Designing a minibinder against EthR

The chosen site on EthR, an HTH-type transcriptional regulator from Actinomycetes, posed a problem of mixed chemistry. An acidic loop and an arginine-rich stretch of helix flanked a patch of nonpolar side chains. A binder had to cover that patch while presenting opposite charges on either side of it.

Target sequence: MSVTISESQERARANRKDAGGTRREQLLRAAAECFDDLGYAATTVELIAARAQTSRPTFYAYFRSKDEILLALVDRVGTELESAQMLDGIDTEEPREVIAATMRAYADAVFANGGLVALFDAMAPVRDDVAEIWGRTTRRTHRRYTAYLEALAPETVDLCLEPAALVTILNDTIHHGAKRVARDSPAARERFVADQIRVAERLIGF

Starting 82-residue binder: MKELIKRLAKAKSSEEMQKIILEYLKEQGIEKKTPLSAIFEVLMMVLDYMEDNGDDSEEYLKVVKRIKELHKEVFREKLKKR

Predicted starting complex, target first:
């Protein structure tokens, strides 16, 4: 009798923990969709909870406010963009192929986030909390690309500008161009990525 | 990270630097498939550390320069195999 009751209680706790982890992710996705569809200002906790098929009290169990879930998304998207430059899963050490693979991975990360990258770009100039997190991503991606070019044997490239200045141009164009074509057909997105890689190859002087 | 930078600053050879880099990544639970990716990973970690701490001391900049040179040397050796 008492053993049966204890087992039921233990299963309920396990289900809540599993649902809690899955629930937090459902809320993050719902918030991302709401922010993408409605923008930050028009999105409410009620709308996020409804999109996640849950309630306001459940939302508050995981996030204290709309601002807290916003900053969690800013951090997650920034981390995804930074991860595109980690070389994980890249089989080649040929610099031309490394550059092409990392540029493609970066553009794909922008595509995967819909309108969120554009939203965070627009929010950073007017929100210090967003700027702090999002600015770190921008600086890290720029620094990593710059460091890679500086680490290449100088006889293997013919850089047309100082490495940091060249990377500013390349990062600006891939970032904003990927935002521009993110909702276009797969073919249009591929043409954009291929063109960006071709431009980068000419500017690096492989 | 401070200990890694200190060890790299004291390293006397490219081989010693590579050993230090691989040992550090193993301690961090990070696996890299190639020597060049391991060297670059540590380069990025050092640069992130410097930015997070606002530290551009000569010691750290010298270590960054040495890691970049190591990457060039290892890449050149790879080219000779082609």
């Amino acid at each position: 009798m008492s053993v049966t009751i204890s087992e039921s209680q233990e299963r309920a706790r396990a289900n809540r923990k599993d649902a809690g982890g899955t629930r937090r992710e459902q809320l993050l996705r719902a918030a991302a969709e709401c922010f993408d569809d409605l923008g930050y200002a028009a999105t409410t906790v009620e709308l996020i909870a409804a999109r996640a098929q849950t309630s306001r009290p459940t939302f508050y169990a995981y996030f204290r406010s709309k601002d807290e879930i916003l900053l969690a998304l800013v951090d997650r998207v920034g981390t995804e963009l930074e991860s595109a430059q980690m070389l994980d899963g890249i089989d080649t050490e040929e610099p031309r192929e490394v550059i092409a693979a990392t540029m493609r991975a970066y553009a794909d990360a922008v595509f995967a986030n819909g309108g969120l990258v554009a939203l965070f770009d627009a929010m950073a100039p007017v929100r210090d909390d967003v700027a702090e997190i999002w600015g770190r991503t921008t600086r890290r991606t720029h620094r990593r690309y710059t460091a890679y070019l500086e680490a290449l044997a100088p006889e293997t490239v013919d850089l047309c500008l100082e490495p940091a200045a060249l990377v500013t141009i390349l990062n600006d164009t891939i970032h904003h161009g990927a935002k521009r074509v993110a909702r276009d057909s797969p073919a249009a997105r591929e043409r954009f990525v291929a063109d960006q890689i071709r431009v980068a190859e000419r500017l690096i002087g492989f | 990270m401070k200990e890694l930078i200190k060890r790299l600053a004291k390293a006397k050879s490219s081989e010693e630097m590579q050993k230090i880099i691989l040992e550090y990544l193993k301690e961090q639970g990070i696996e890299k498939k190639t020597p060049l990716s391991a060297i670059f990973e540590v380069l990025m970690m050092v640069l992130d550390y410097m930015e997070d701490n606002g530290d551009d001391s000569e010691e750290y900049l010298k270590v960054v320069k040495r890691i970049k040179e190591l990457h060039k040397e290892v890449f050149r050796e790879k080219l000779k195999k082609r």

All structures came from modelling, and every effect on binding was predicted from those models rather than measured.

The starting binder laid helix 3 across the target's nonpolar M86, L87 and Y148 and its arginines R139, R140, R143 and R144. Binder helix 4 ran along target residues 150–156, and the loop before helix 3 met the target's acidic D88, D91 and E93. Each mutant was compared with the parent sequence, meaning the best binder up to that point.

1. M44F outperformed the starting binder in silico and became the parent sequence. The methionine, on helix 3, had rested against target M86 and R144. Phenylalanine kept those contacts and also reached Q85 and Y148, suggesting that a broad, flat ring covered this surface well. Polar contacts changed too: the binder's loop region gained hydrogen bonds to target D91 but lost its salt bridge to D88.

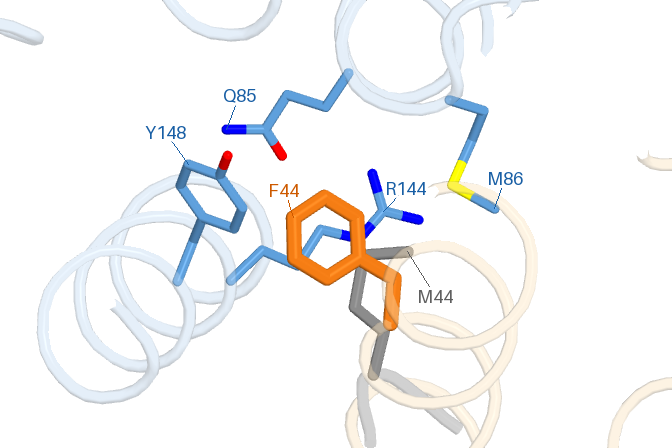
M44F beside target Q85, M86, R144 and Y148, with the old side chain in gray, the new one in orange and target residues in blue. Only one of the repeated predictions is pictured each time, with dashes for its possible hydrogen bonds; a bond that most other predictions lack is treated as absent in the text.

2. With K68A and K72R, both on helix 4, the modelled interaction got much weaker. Binder K68 had lain along target A147, E150 and A151 and formed a salt bridge with E150, whereas alanine reached only A151. Arginine at 72 kept the hydrogen bond to the target's E150 backbone and traded P154 for A153. The lost charge pair was a plausible cause, though the two mutations were not separated.

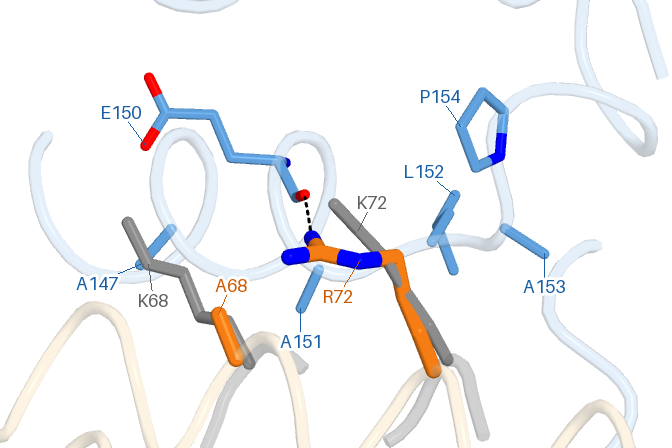
K72R and K68A with target A147 and E150 through P154.

3. E51G with K68I underperformed the parent sequence in silico. Glycine on helix 3 gave up salt bridges to target R139 and R143, and isoleucine still touched target E150 and A151 but could not pair with the acid. Both mutations removed a charge that complemented the target, so either could have contributed.

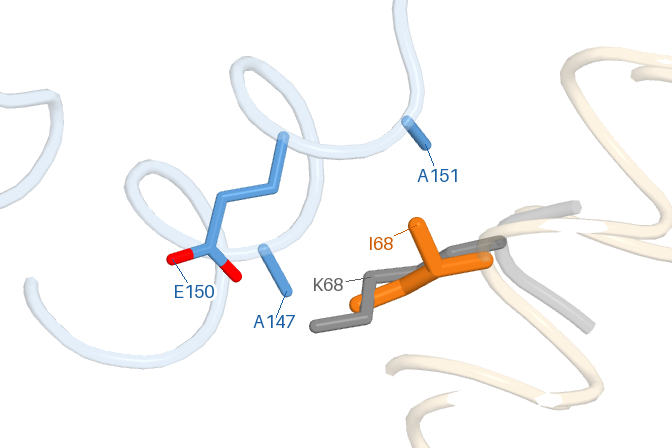
K68I with target A147, E150 and A151.

4. The combination of L43V and H71A was expected to hurt binding. Binder L43, on helix 3, had sat against target A147, while H71, on helix 4, had touched A151 and hydrogen-bonded to its backbone. The shorter replacements only grazed these partners. Target alanines project very little, so the binder probably had to supply the reach.

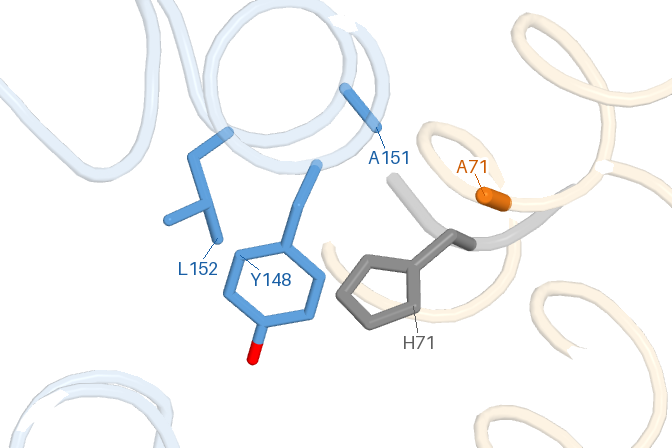
H71A with target Y148, A151 and L152.

5. T34S and F75L together made the modelled interaction stronger, and this mutant became the parent sequence. In the binder's loop, serine kept the backbone hydrogen bond to target D91 and exchanged the side-chain bond to that residue for one to the T92 backbone. On helix 4, leucine retained target P95 and contacted L152 in place of T156. Binder K32, S37 and K72 also gained hydrogen bonds to the target backbone. Both regions may have seated more closely, but neither mutation could be credited alone.

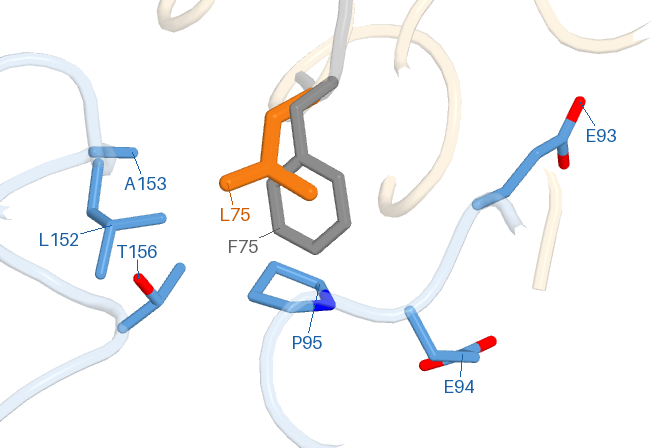
F75L among target E93, E94, P95, L152, A153 and T156.

6. L43W with F44Y fell far below the parent sequence in silico. Tryptophan spread from target A147 to A151. Tyrosine hydrogen-bonded to the target's R144 backbone but lost the contacts with Q85, M86 and Y148. The binder moved on the target and its loop lost backbone hydrogen bonds to D91, suggesting that this part of helix 3 could not accommodate the combined bulk and polarity.

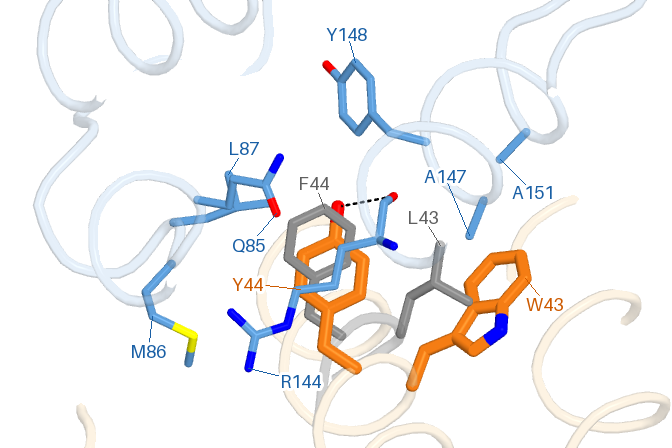
F44Y and L43W with target Q85, M86, L87, R144, A147, Y148 and A151.

7. K68R and R76S were predicted to hurt badly. In the parent sequence, these helix 4 residues formed salt bridges with target E150 and E155, respectively. Serine could not replace the latter, and arginine at 68 kept the charge but changed its shape. The mutant could not be placed reliably on the target, so no new contacts were available to explain the drop.

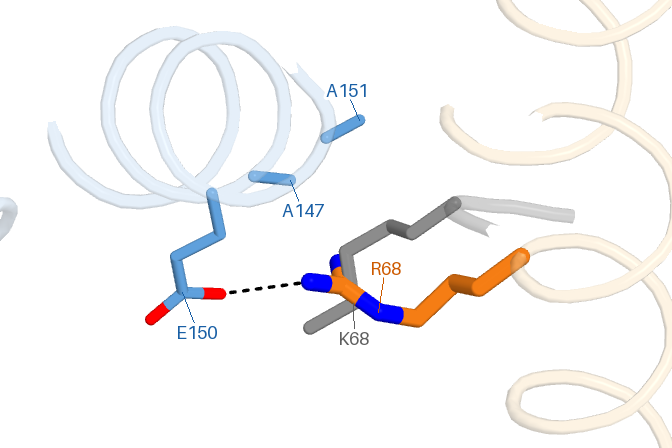
K68R with target A147, E150 and A151.

8. K33R and R82K left the modelled interaction essentially unchanged, and the parent sequence stayed. Binder loop position 33 lost its backbone hydrogen bond to target D91, while the terminal lysine preserved the salt bridge with target E94. Both swaps retained positive charge beside the acidic loop, which may explain the tolerance.

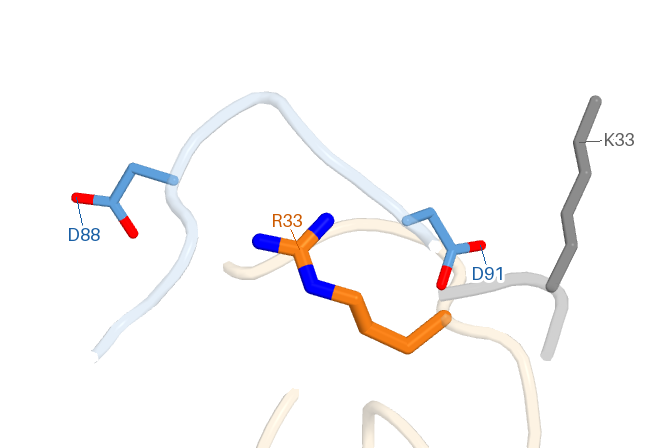
K33R near target D88 and D91.

9. For F44E with K72T, predicted binding was far weaker. Glutamate replaced the ring that had covered target M86 and Y148, and threonine shortened a side chain that had extended along target A151, L152 and A153. A charge on the nonpolar patch was likely costly even with target R144 nearby, but the model gave no trustworthy complex in which to check this.

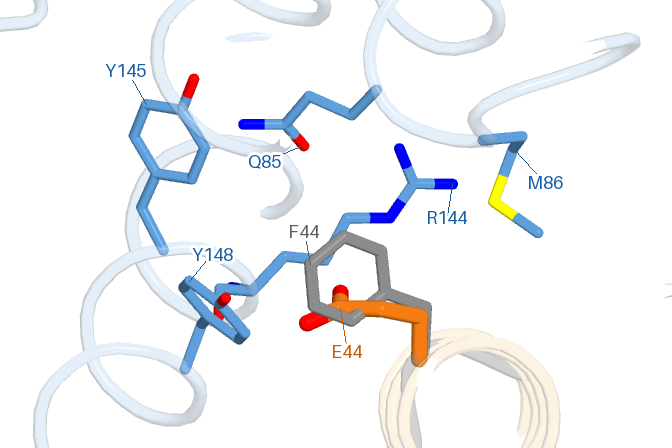
F44E laid onto the parent sequence's pose, with target Q85, M86, R144, Y145 and Y148.

10. The mutant carrying L36K and K72V underperformed by a wide margin in silico. At the start of helix 3, lysine added a salt bridge and a hydrogen bond to target E93, which leucine had simply leaned against. Valine at 72 lost target L152 and the backbone hydrogen bond with A151. The binder also changed position and lost loop hydrogen bonds to target D91, so the new charge pair apparently could not offset the wider disruption.

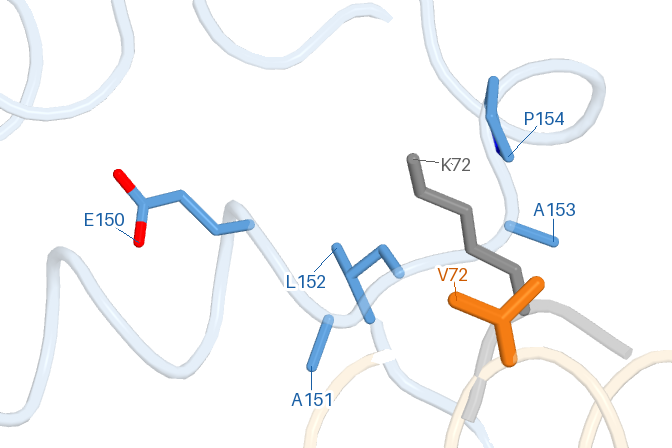
K72V along target E150 through P154.

11. L47M and E51K weakened the modelled interaction. Binder L47 had lain against target R143, whereas methionine only brushed A147. Lysine at 51 removed the salt bridge to target R139 and brought positive charge toward the arginine cluster. Repulsion and lost packing could both have contributed to the altered placement of the binder.

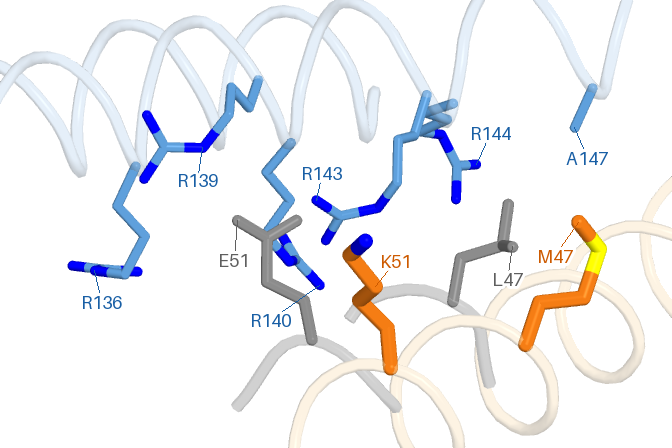
E51K and L47M with target R136, R139, R140, R143, R144 and A147.

12. F44M with E51D performed about as well as the parent sequence in silico and was not adopted. Methionine touched target Q85, M86 and R144 but not Y148, while aspartate kept the R139 salt bridge and lay against that side chain. Given the first mutant, a loss might have been expected. Either aspartate compensated or the ring mattered less in this background, and the contacts did not settle which.

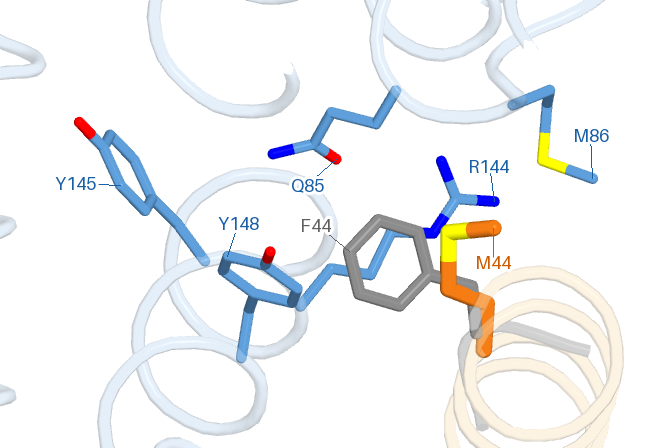
F44M with target Q85, M86, R144, Y145 and Y148.

13. K68I on its own underperformed in silico. Isoleucine retained contact with target E150 and A151 but lost A147 and the E150 salt bridge, and binder K72 drew away from target L152 and A153. This isolated a cost at position 68, where lysine appeared to provide both a long nonpolar stem and a charged tip.

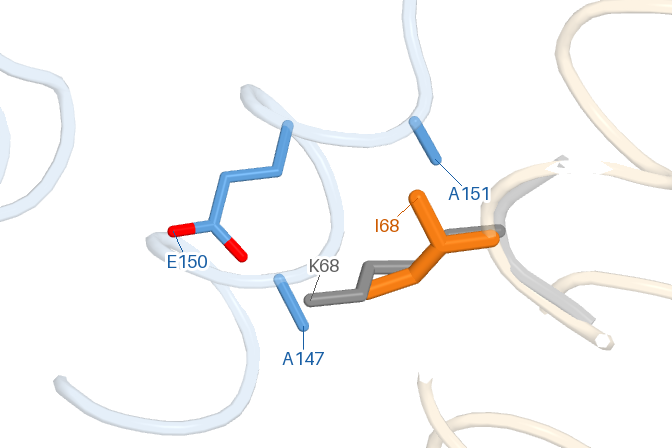
K68I on its own, with target A147, E150 and A151.

14. I21V with F40V was expected to help, and the mutant became the parent sequence. Position 21, on helix 2, had no persistent target contact before or after. On helix 3, valine at 40 kept target L87 and Y148 while giving up V98. The contacts did not explain the gain, although a smaller side chain may have eased crowding, or the helix 2 change may have acted through the binder's fold.

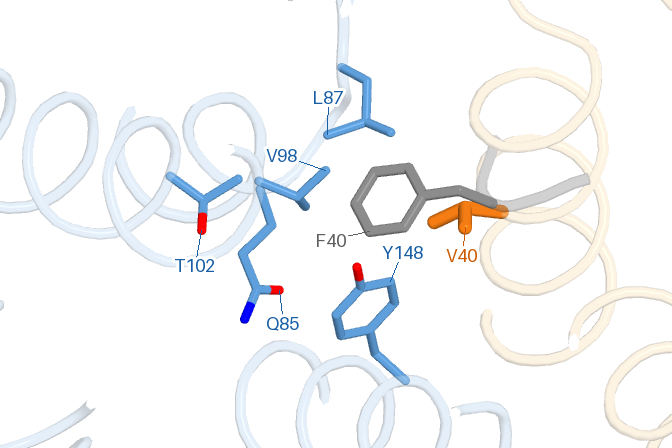
F40V with target Q85, L87, V98, T102 and Y148.

15. The modelled interaction got weaker with L47P and D48E. Proline still touched target R143, but it tends to distort a helix. Binder D48 had formed salt bridges with both target R140 and R144, and the longer glutamate kept only the one to R144. Binder D56 also lost its pairing with target R143. Backbone strain and poorer charge geometry were both plausible causes.

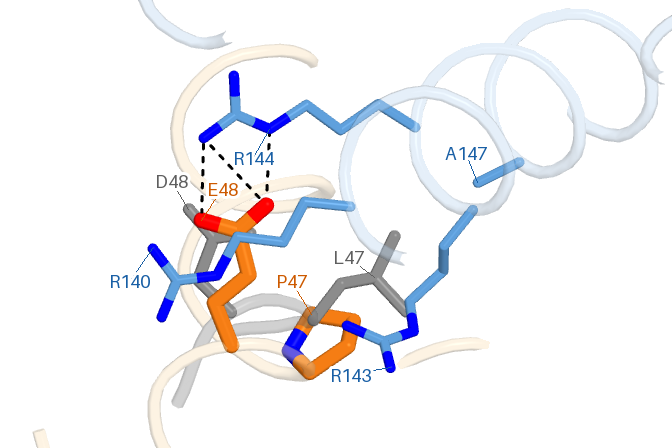
D48E and L47P with target R140, R143, R144 and A147.

16. M50I and E51A made little predicted difference, leaving the parent sequence in place. Binder M50 had only skimmed target R143, and isoleucine made no lasting contact. Alanine removed the salt bridge to target R139, and binder D56 again lost R143. These peripheral charge pairs therefore seemed dispensable in this background.

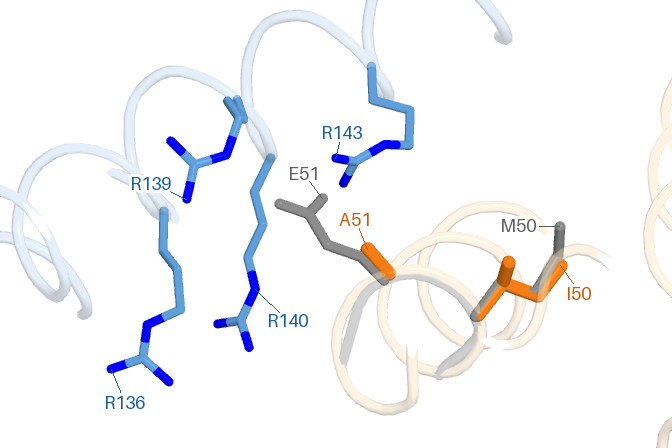
E51A and M50I near target R136, R139, R140 and R143.

17. L36F with E41Q matched the parent sequence in silico and was not carried forward. Phenylalanine added target P95 to the existing E93 contact. Glutamine, on helix 3, replaced an acid close to target D88 and hydrogen-bonded to both D88 and the M86 backbone. These changes looked favorable, and the contacts did not show why no gain followed.

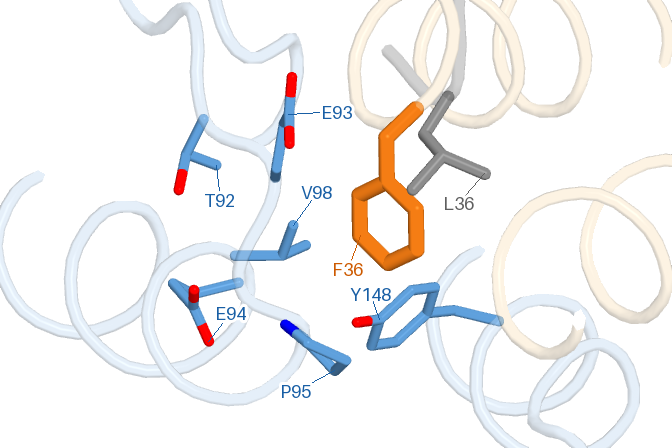
L36F with target T92 through P95, V98 and Y148.

18. L36Y and D48E were expected to hurt. Tyrosine touched only target E93, as leucine had. Glutamate kept the salt bridge to target R144 but left R140 for M86, and binder E51 lost target R139. Both mutants containing D48E thus lost the R140 salt bridge and underperformed, pointing to a preference for aspartate, although that mutation was never tested alone.

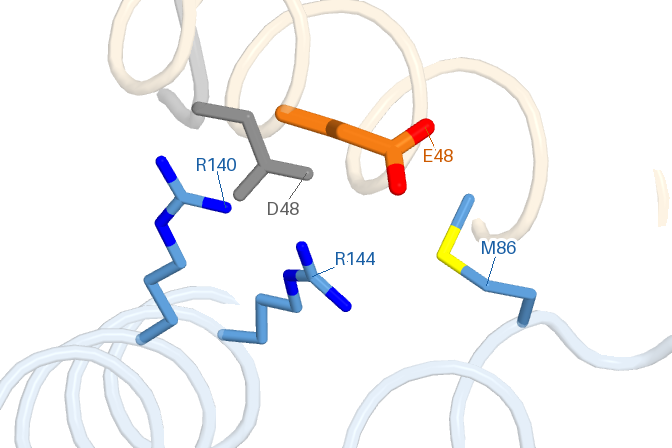
D48E with target M86, R140 and R144.

The best design was mutant 14, which carried I21V, T34S, F40V, M44F and F75L. It far outperformed the starting binder in silico, and its interface was predicted with confidence.

Final sequence: MKELIKRLAKAKSSEEMQKIVLEYLKEQGIEKKSPLSAIVEVLFMVLDYMEDNGDDSEEYLKVVKRIKELHKEVLREKLKKR

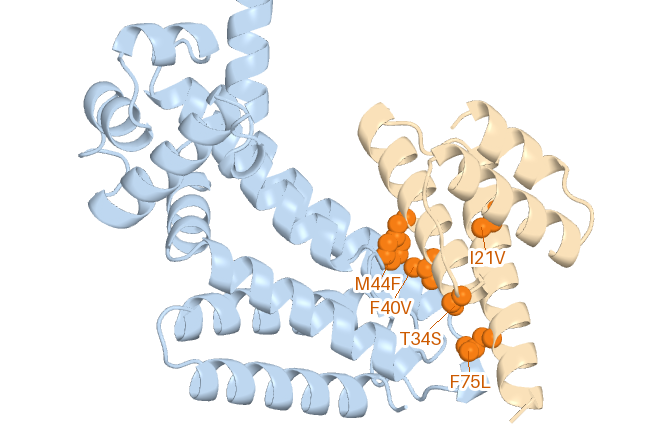
The final complex, with the target in pale blue, the binder in pale orange and side chains that differ from the start as orange spheres.

The predictions favored a nonpolar center on binder helix 3. Phenylalanine at 44 covered target M86 and Y148, with methionine tolerated in one combination. Valine sufficed at 40 against target L87 and Y148, and leucines at 43 and 47 reached target A147 and R143. Toward the arginine cluster, the models favored aspartate at binder 48, bridging target R140 and R144, while the acid at 51 was optional.

On helix 4, the clearest predicted preference was lysine at 68, paired with target E150. The best design also kept H71 and K72 along the target's A151 region, L75 against target P95 and L152, and R76 opposite target E155. At the target's acidic loop it presented S34 and the basic residues K32, K33, K78 and R82.

The predictions argued against replacing binder K68. Less certainly, because the mutations came in pairs, they disfavored polar groups at 44, a much larger or a smaller residue at 43, proline at 47, glutamate at 48, positive charge at 51, and replacement of H71 or K72.